# Fitting a nanobody to the helices of a DUF2267 protein

The surface this nanobody covers is mostly helical, a stretch of leucine, valine and tryptophan side chains with charged residues among and around them. It belongs to a DUF2267 domain-containing protein from Hyphomicrobiales. The binder meets it with all three of its variable loops (CDR1, CDR2 and CDR3) and part of its framework.

Target sequence: MAGTSISTLTHSAQQAQEWVNELALDLSWSHPRAYRLLRCVLHQIRDWLPQEEMADLSAQLPTLIRGVYFEGWDPLVPPVWERLRVVSE

Starting nanobody: QVKLEESGGGLVQAGGSLRLSCAASERISIASNVAWFRQAPGAEREFVAVIFLLGGITYYADSVKGRFTISRDNAKVTVYLQMNNLKREDTAVYFCAVQELGVDGDSFEPTVYWGQGTQVTVSS

Structure prediction before any mutation:
């Protein structure tokens, strides 16, 4: 329905849809459920890396995906790997 | 329950190469990420590299950037760490870790599985 659109916005929407499509196909899931998983995956990636590195990685994401990636981000929470427990016993 | 088995460690001279493997007992979901960490004696565990299976995005710690490459096979059961131009500072036990989102139901709870580690020793 966006007959006249900014090409960057349209391209970003197409790329986001393609990521959801790939995930849905791989899992044999509905698109809405696949999207919810994609969001969680992006948040896992975001929260895993140090702040500088997570920001650098975000530059590789399509624009809409980058928006989802940063949704709810809290810069005061340390990266997950810094908080991972060493299991030795 | 997913079990991880690292292999490929050993003794190598500085400047040499090793290829580490992380094999999972079950297929690793495309919604997972796989990382390598290392721990030298007396040091804290250090992030080395990560691959995000969806999209194939990779990221590396500055200390290994340009020398190490993380990759996976197409069957998504094994993740590799190719280590080139090894330095004495790379001596450590290397661990793979899989962070997987549970897909039973709608909660998508993260679980992290660790391997037992493989020793890499770089001599001069």
């Amino acid at each position: 329905m966006a007959g006249t659109s900014i090409s960057t916005l349209t391209h970003s929407a197409q790329q986001a849809q393609e990521w959801v499509n790939e995930l849905a196909l791989d899992l044999s899931w509905s698109h809405p459920r696949a999207y919810r998983l994609l969001r969680c995956v992006l948040h896992q990636i975001r929260d895993w890396l140090p702040q500088e590195e997570m920001a650098d990685l975000s530059a590789q994401l399509p624009t809409l995906i980058r928006g989802v990636y940063f949704e709810g981000w809290d810069p005061l929470v340390p990266p997950v790997w810094e908080r991972l427990r060493v299991v030795s016993e | 329950q997913v079990k991880l088995e690292e292999s490929g460690g050993g003794l190598v001279q500085a400047g040499g190469s090793l290829r580490l493997s992380c094999a999972a007992s079950e297929r690793i979901s495309i919604a997972s990420n796989v990382a390598w960490f290392r721990q030298a004696p007396g040091a804290e565990r250090e992030f080395v590299a990560v691959i995000f299976l969806l999209g194939g995005i990779t990221y590396y710690a500055d200390s290994v950037k340009g020398r190490f490459t993380i990759s996976r096979d197409n069957a998504k059961v094994t993740v590799y760490l190719q280590m080139n131009n090894l330095k004495r500072e790379d001596t450590a036990v290397y661990f793979c870790a899989v962070q997987e989102l549970g897909v039973d139901g709608d909660s998508f709870e993260p679980t992290v599985y660790w391997g037992q580690g493989t020793q890499v020793t770089v001599s001069s």

Every structure here is modelled, and every verdict on binding is computed rather than measured.

At the start, the binder's framework aromatics F37 and F47 rest against target W81, while CDR2 covers target L23, I45 and L57. CDR3 lies along the target helix from R33 to W48. Swaps always name binder residues, and each variant is compared with the parent sequence, the best design up to that point.

## The CDR2 and CDR3 contact patches

The first variant combines I57W, Y59M, V103Y and G105Y, and is predicted to be neutral. In CDR2, the tryptophan keeps isoleucine's contact with target L57 and adds W19, Q60 and L61, while the methionine extends from target E53 to D56 and L57. Both CDR3 tyrosines lean on target W29, but binder F108 loses target W29, R36 and L37. Gains and losses may cancel, and the parent sequence stays.

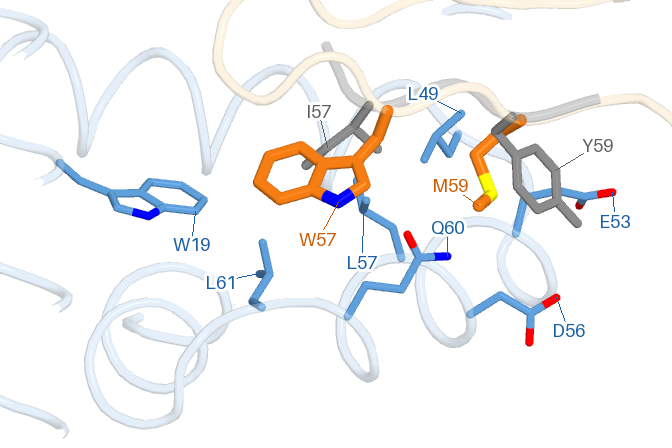
I57W and Y59M near target W19, E53 and L57, with old side chains in gray, new ones in orange and target residues in blue. Throughout, dashed lines are the polar contacts of just the one model drawn; some don't hold up in repeat predictions, and the text doesn't count them.

Pairing V50W with D106Y is predicted to leave binding about the same. The CDR2 tryptophan reaches target I45 and L57, where valine only grazed W48 and L49. In CDR3, the tyrosine gives up aspartate's salt bridges to target R33 and R36, which may offset the added packing. Neither swap is kept.

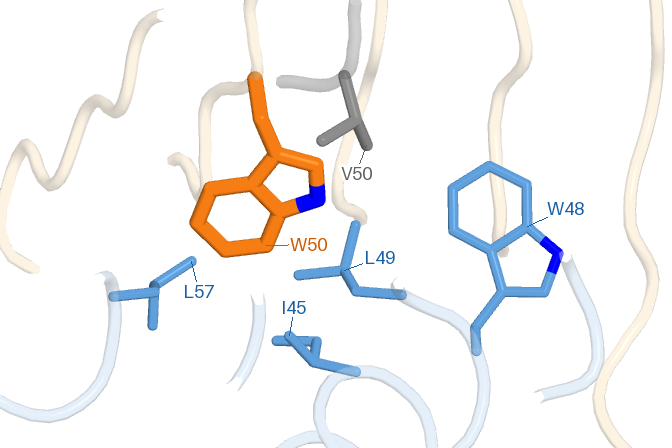
V50W among target I45, W48, L49 and L57.

## CDR1 and its neighbours around target W48

Together, S32G and N33A in CDR1 are predicted to boost binding greatly. Alanine settles against target W48, which asparagine only brushed, and glycine comes just within reach of target Q44. The whole binder shifts, bringing its F47 onto target W48 and its F52 onto target Q44. Smaller side chains plausibly let it seat better, though neither swap can be credited alone. This becomes the parent sequence.

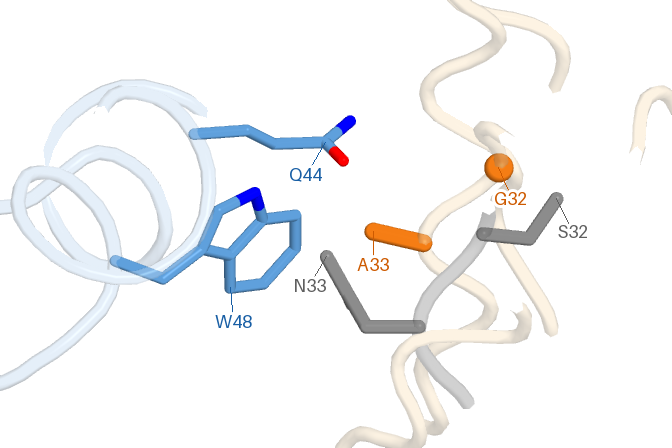
S32G and N33A beside target Q44 and W48.

A variant with A31N, F52Y, I57W and V103Y is predicted to bind much more weakly. Tyrosine 52 hydrogen-bonds to the backbone of target I45 but lacks phenylalanine's contacts with Q44 and W48. The pose moves, binder A33 leaves target W48, and the salt bridge from binder E44 to target R85 breaks. A disturbed fit around W48 is one likely cause, and the set is dropped.

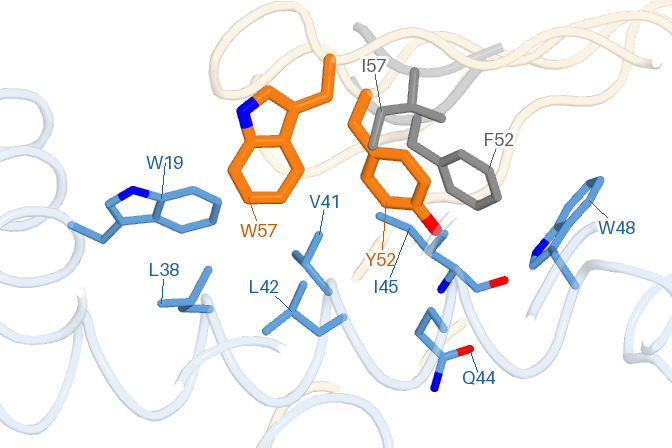
F52Y and I57W with target W19, V41, Q44, I45 and W48.

Combining G32S, A33N, L54I and V103P is predicted to diminish binding. The restored asparagine again only skims target W48, and binder Q99 loses hydrogen bonds to target Q44 and W48. Proline, which has no backbone NH, loses valine's backbone hydrogen bond to target R33. Either region could be responsible, and the parent sequence stands.

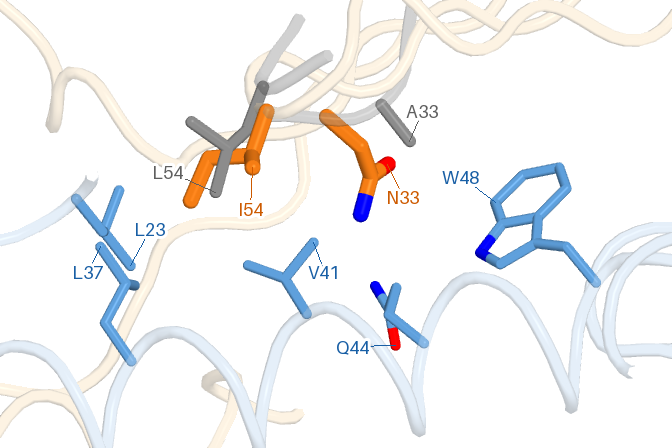
L54I and A33N with target L23, V41, Q44 and W48.

## Hydrophobic side chains across the interface

L54I alone is predicted to be neutral and is not retained. Isoleucine keeps target V41 and lets go of L23, while binder I57 picks up target I45. This suggests that the previous variant's loss comes from its other swaps.

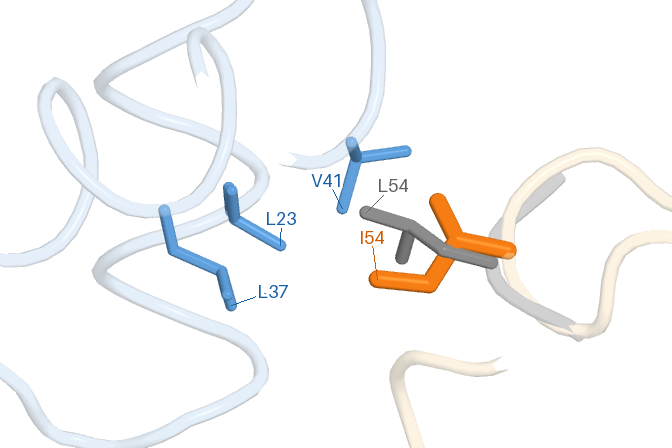
L54I near target L23, L37 and V41.

The CDR3 pair S107G and F108I is predicted to make little difference. Phenylalanine lies against target W29, R36, L37 and C40, whereas isoleucine finds no lasting partner. The contacts do not explain why this costs so little. The parent sequence is unchanged.

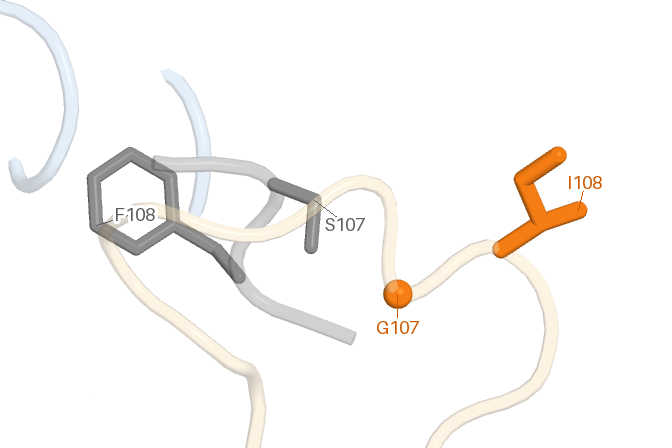
F108I and S107G, with the old binder laid onto the new pose.

With L54F and G105A, the nanobody is predicted to bind about as well as before. The larger ring keeps target V41 and trades L23 for W19 and L38, while alanine loses glycine's backbone hydrogen bond to target R33. Position 54 seems to accept several hydrophobic shapes, but these swaps are not carried forward.

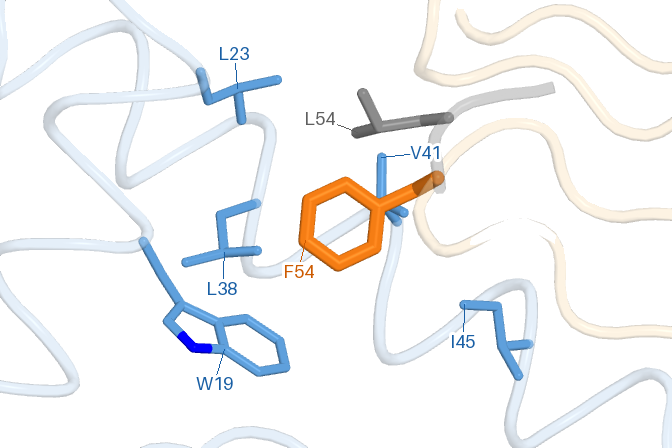
L54F among target W19, L23, L38, V41 and I45.

F52W on its own is predicted to be deleterious. Tryptophan holds target I45 and W48 but exchanges Q44 for L49. Binder A33 comes off target W48, and binder Q99 loses its backbone hydrogen bond with target Q44. The bigger ring probably disrupts its neighbours' fit, so phenylalanine stays.

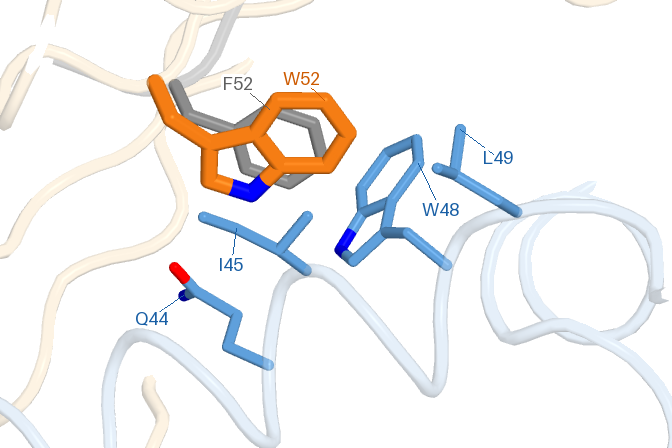
F52W beside target Q44, I45, W48 and L49.

S107G with V112T is predicted to have no clear effect. Threonine, similar in shape to valine, still meets target L84, and position 107 has no steady contact either way. CDR3 loses polar links to target R33 at no apparent cost. Both swaps are set aside.

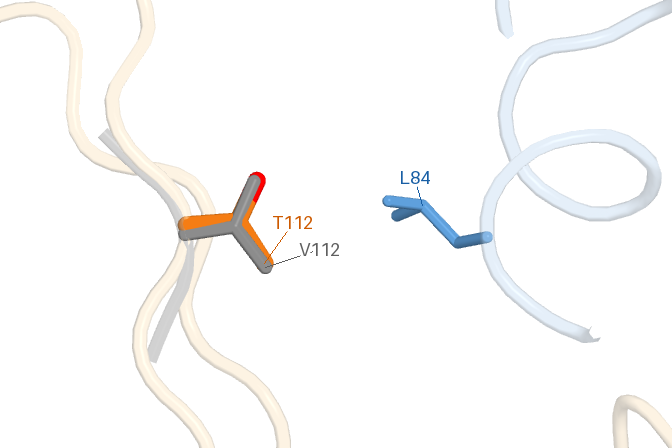
V112T next to target L84.

## Charged patches and the edges of the site

V103E is predicted to boost binding. Valine touches target W29 and makes a backbone hydrogen bond to R33; glutamate lies along that arginine and forms a salt bridge with it. Charge pairing from this position probably accounts for the gain, even though binder D106 gives up its own bridge to target R33. The swap joins the parent sequence.

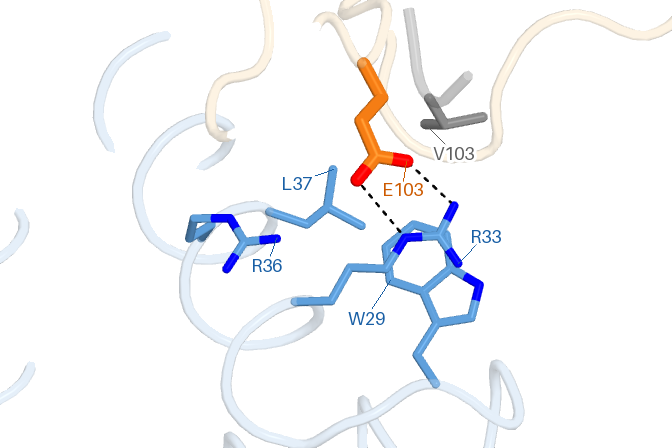
V103E with target W29, R33, R36 and L37.

The Y59T variant, changed in CDR2, is predicted to bind more tightly. Threonine preserves tyrosine's contacts with target L49 and P50 and turns a simple contact with E53 into a hydrogen bond. The salt bridge from binder K65 to target E53 also returns. A hydroxyl on a shorter side chain appears to suit this acidic spot, and the swap is kept.

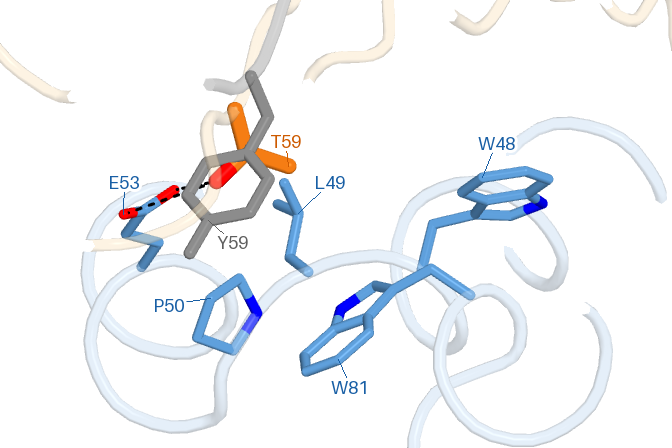
Y59T near target L49, P50 and E53.

Taken together, S29L, L54I, D104S and V112I are predicted to be beneficial. Isoleucine 54 reaches target L23 as well as V41, and binder A33 and F37 gain contact with target W48. Positions 29 and 104 have no steady partner before or after, and position 112 loosens against target L84. Since L54I alone is neutral in an earlier background, the source of the gain is unclear. All four enter the parent sequence.

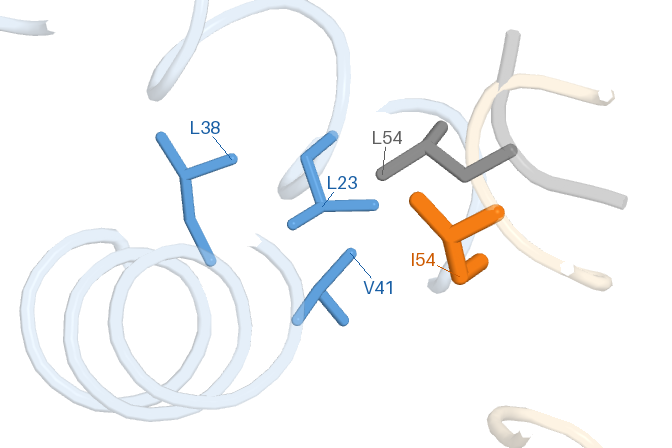
L54I with target L23, L38 and V41.

## Along the central helix

The CDR2 swaps V50G and F52E are predicted to diminish binding sharply. Glycine loses valine's contact with target W48, and glutamate sits by target V41 and I45 without the ring's hold on Q44 and W48. The pose shifts, and binder T59 loses its hydrogen bond to target E53. Removing hydrophobic bulk while placing a charge on a nonpolar patch is a likely cause. The pair is discarded.

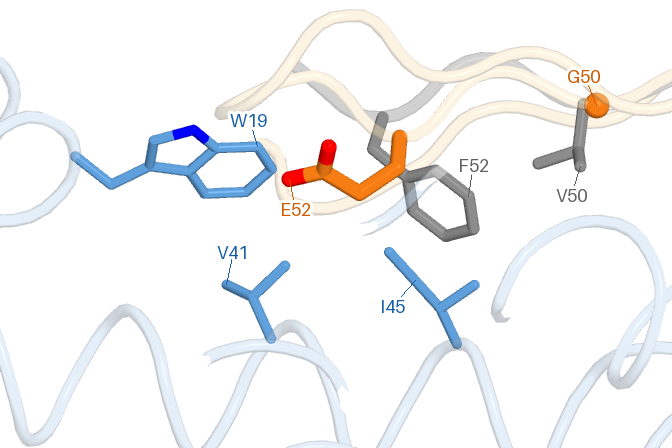
F52E and V50G near target W19, V41 and I45, with the old binder laid onto the new pose.

A variant carrying I30L, A33W, T59Y and L101W is predicted to bind worse. Leucine 30 moves from target L27 to W29 and L37, and tryptophan 101 covers the same residues as the leucine it replaces. Tryptophan 33 adds target L84, but binder F52 loses target Q44, and position 59 loses its hydrogen bond to target E53. Undoing Y59T probably contributes, perhaps along with crowding. None is kept.

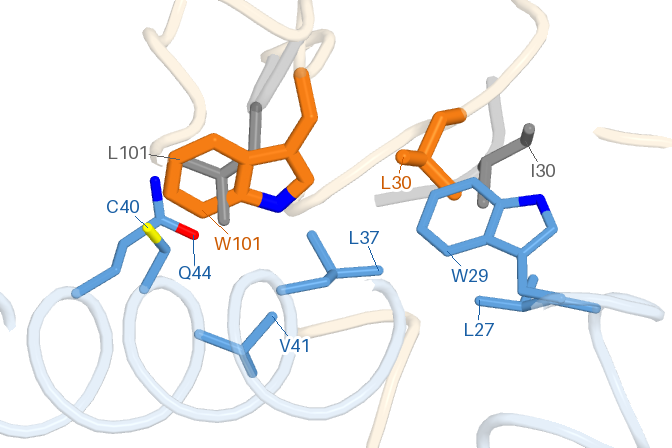
L101W and I30L with target L27, W29, L37, C40, V41 and Q44.

V50A together with F108A is predicted to be deleterious. Alanine 50 still touches target W48, though binder F37 no longer does, and alanine 108 loses the ring's contacts with target W29, R36, L37 and C40. The F108I variant loses those too without a penalty, so the cause may lie at position 50 or in alanine's smaller size at 108. The parent sequence remains.

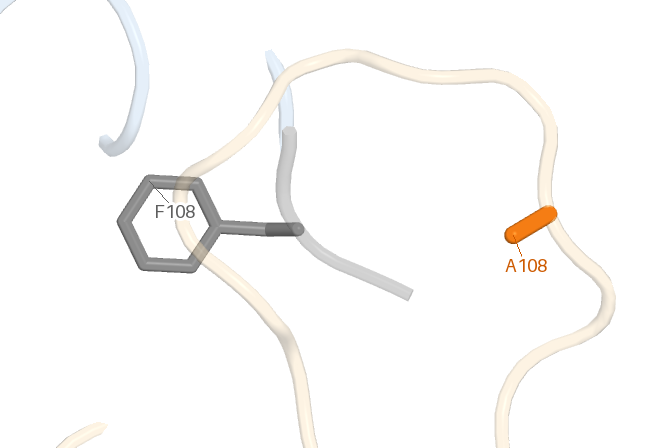
F108A, with the old binder laid onto the new pose.

## The whole interface

The best design carries S29L, S32G, N33A, L54I, Y59T, V103E, D104S and V112I. It is predicted to bind far better than the starting nanobody, and its interface is modelled with confidence.

Final sequence: QVKLEESGGGLVQAGGSLRLSCAASERILIAGAVAWFRQAPGAEREFVAVIFLIGGITTYADSVKGRFTISRDNAKVTVYLQMNNLKREDTAVYFCAVQELGESGDSFEPTIYWGQGTQVTVSS

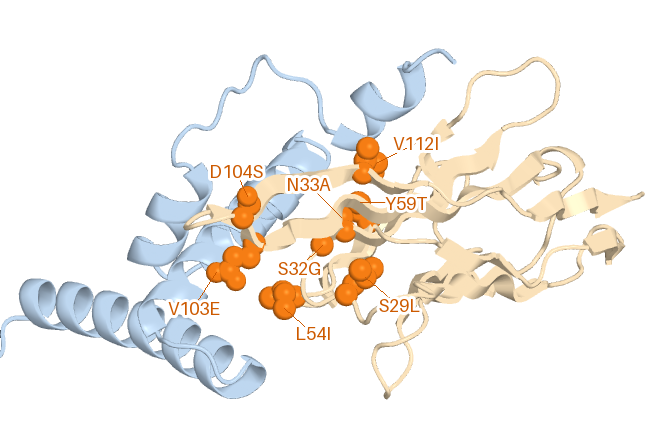
The final complex, with the target in pale blue, the binder in pale orange and side chains that differ from the start as orange spheres.

The predictions favor a close, mostly nonpolar fit around target W48, supplied by binder A33, A35, F37, F47, V50 and F52, with Q99 hydrogen-bonding to target Q44 and W48. They prefer the small glycine and alanine pair at binder positions 32 and 33, and phenylalanine at 52. Hydrophobic residues at 54, 57, 101 and 108 extend the contact, with some latitude in shape at 54 and 108.

At the charged patches, the predictions favor glutamate at binder position 103 facing target R33, and threonine at 59 facing target E53. The changes to avoid are tryptophan at 52 and combinations that put a polar or charged group there, restore bulk at 33, or trim position 50 along with an aromatic contact. Extra aromatic bulk brings no predicted gain in any variant, even when it touches more of the target.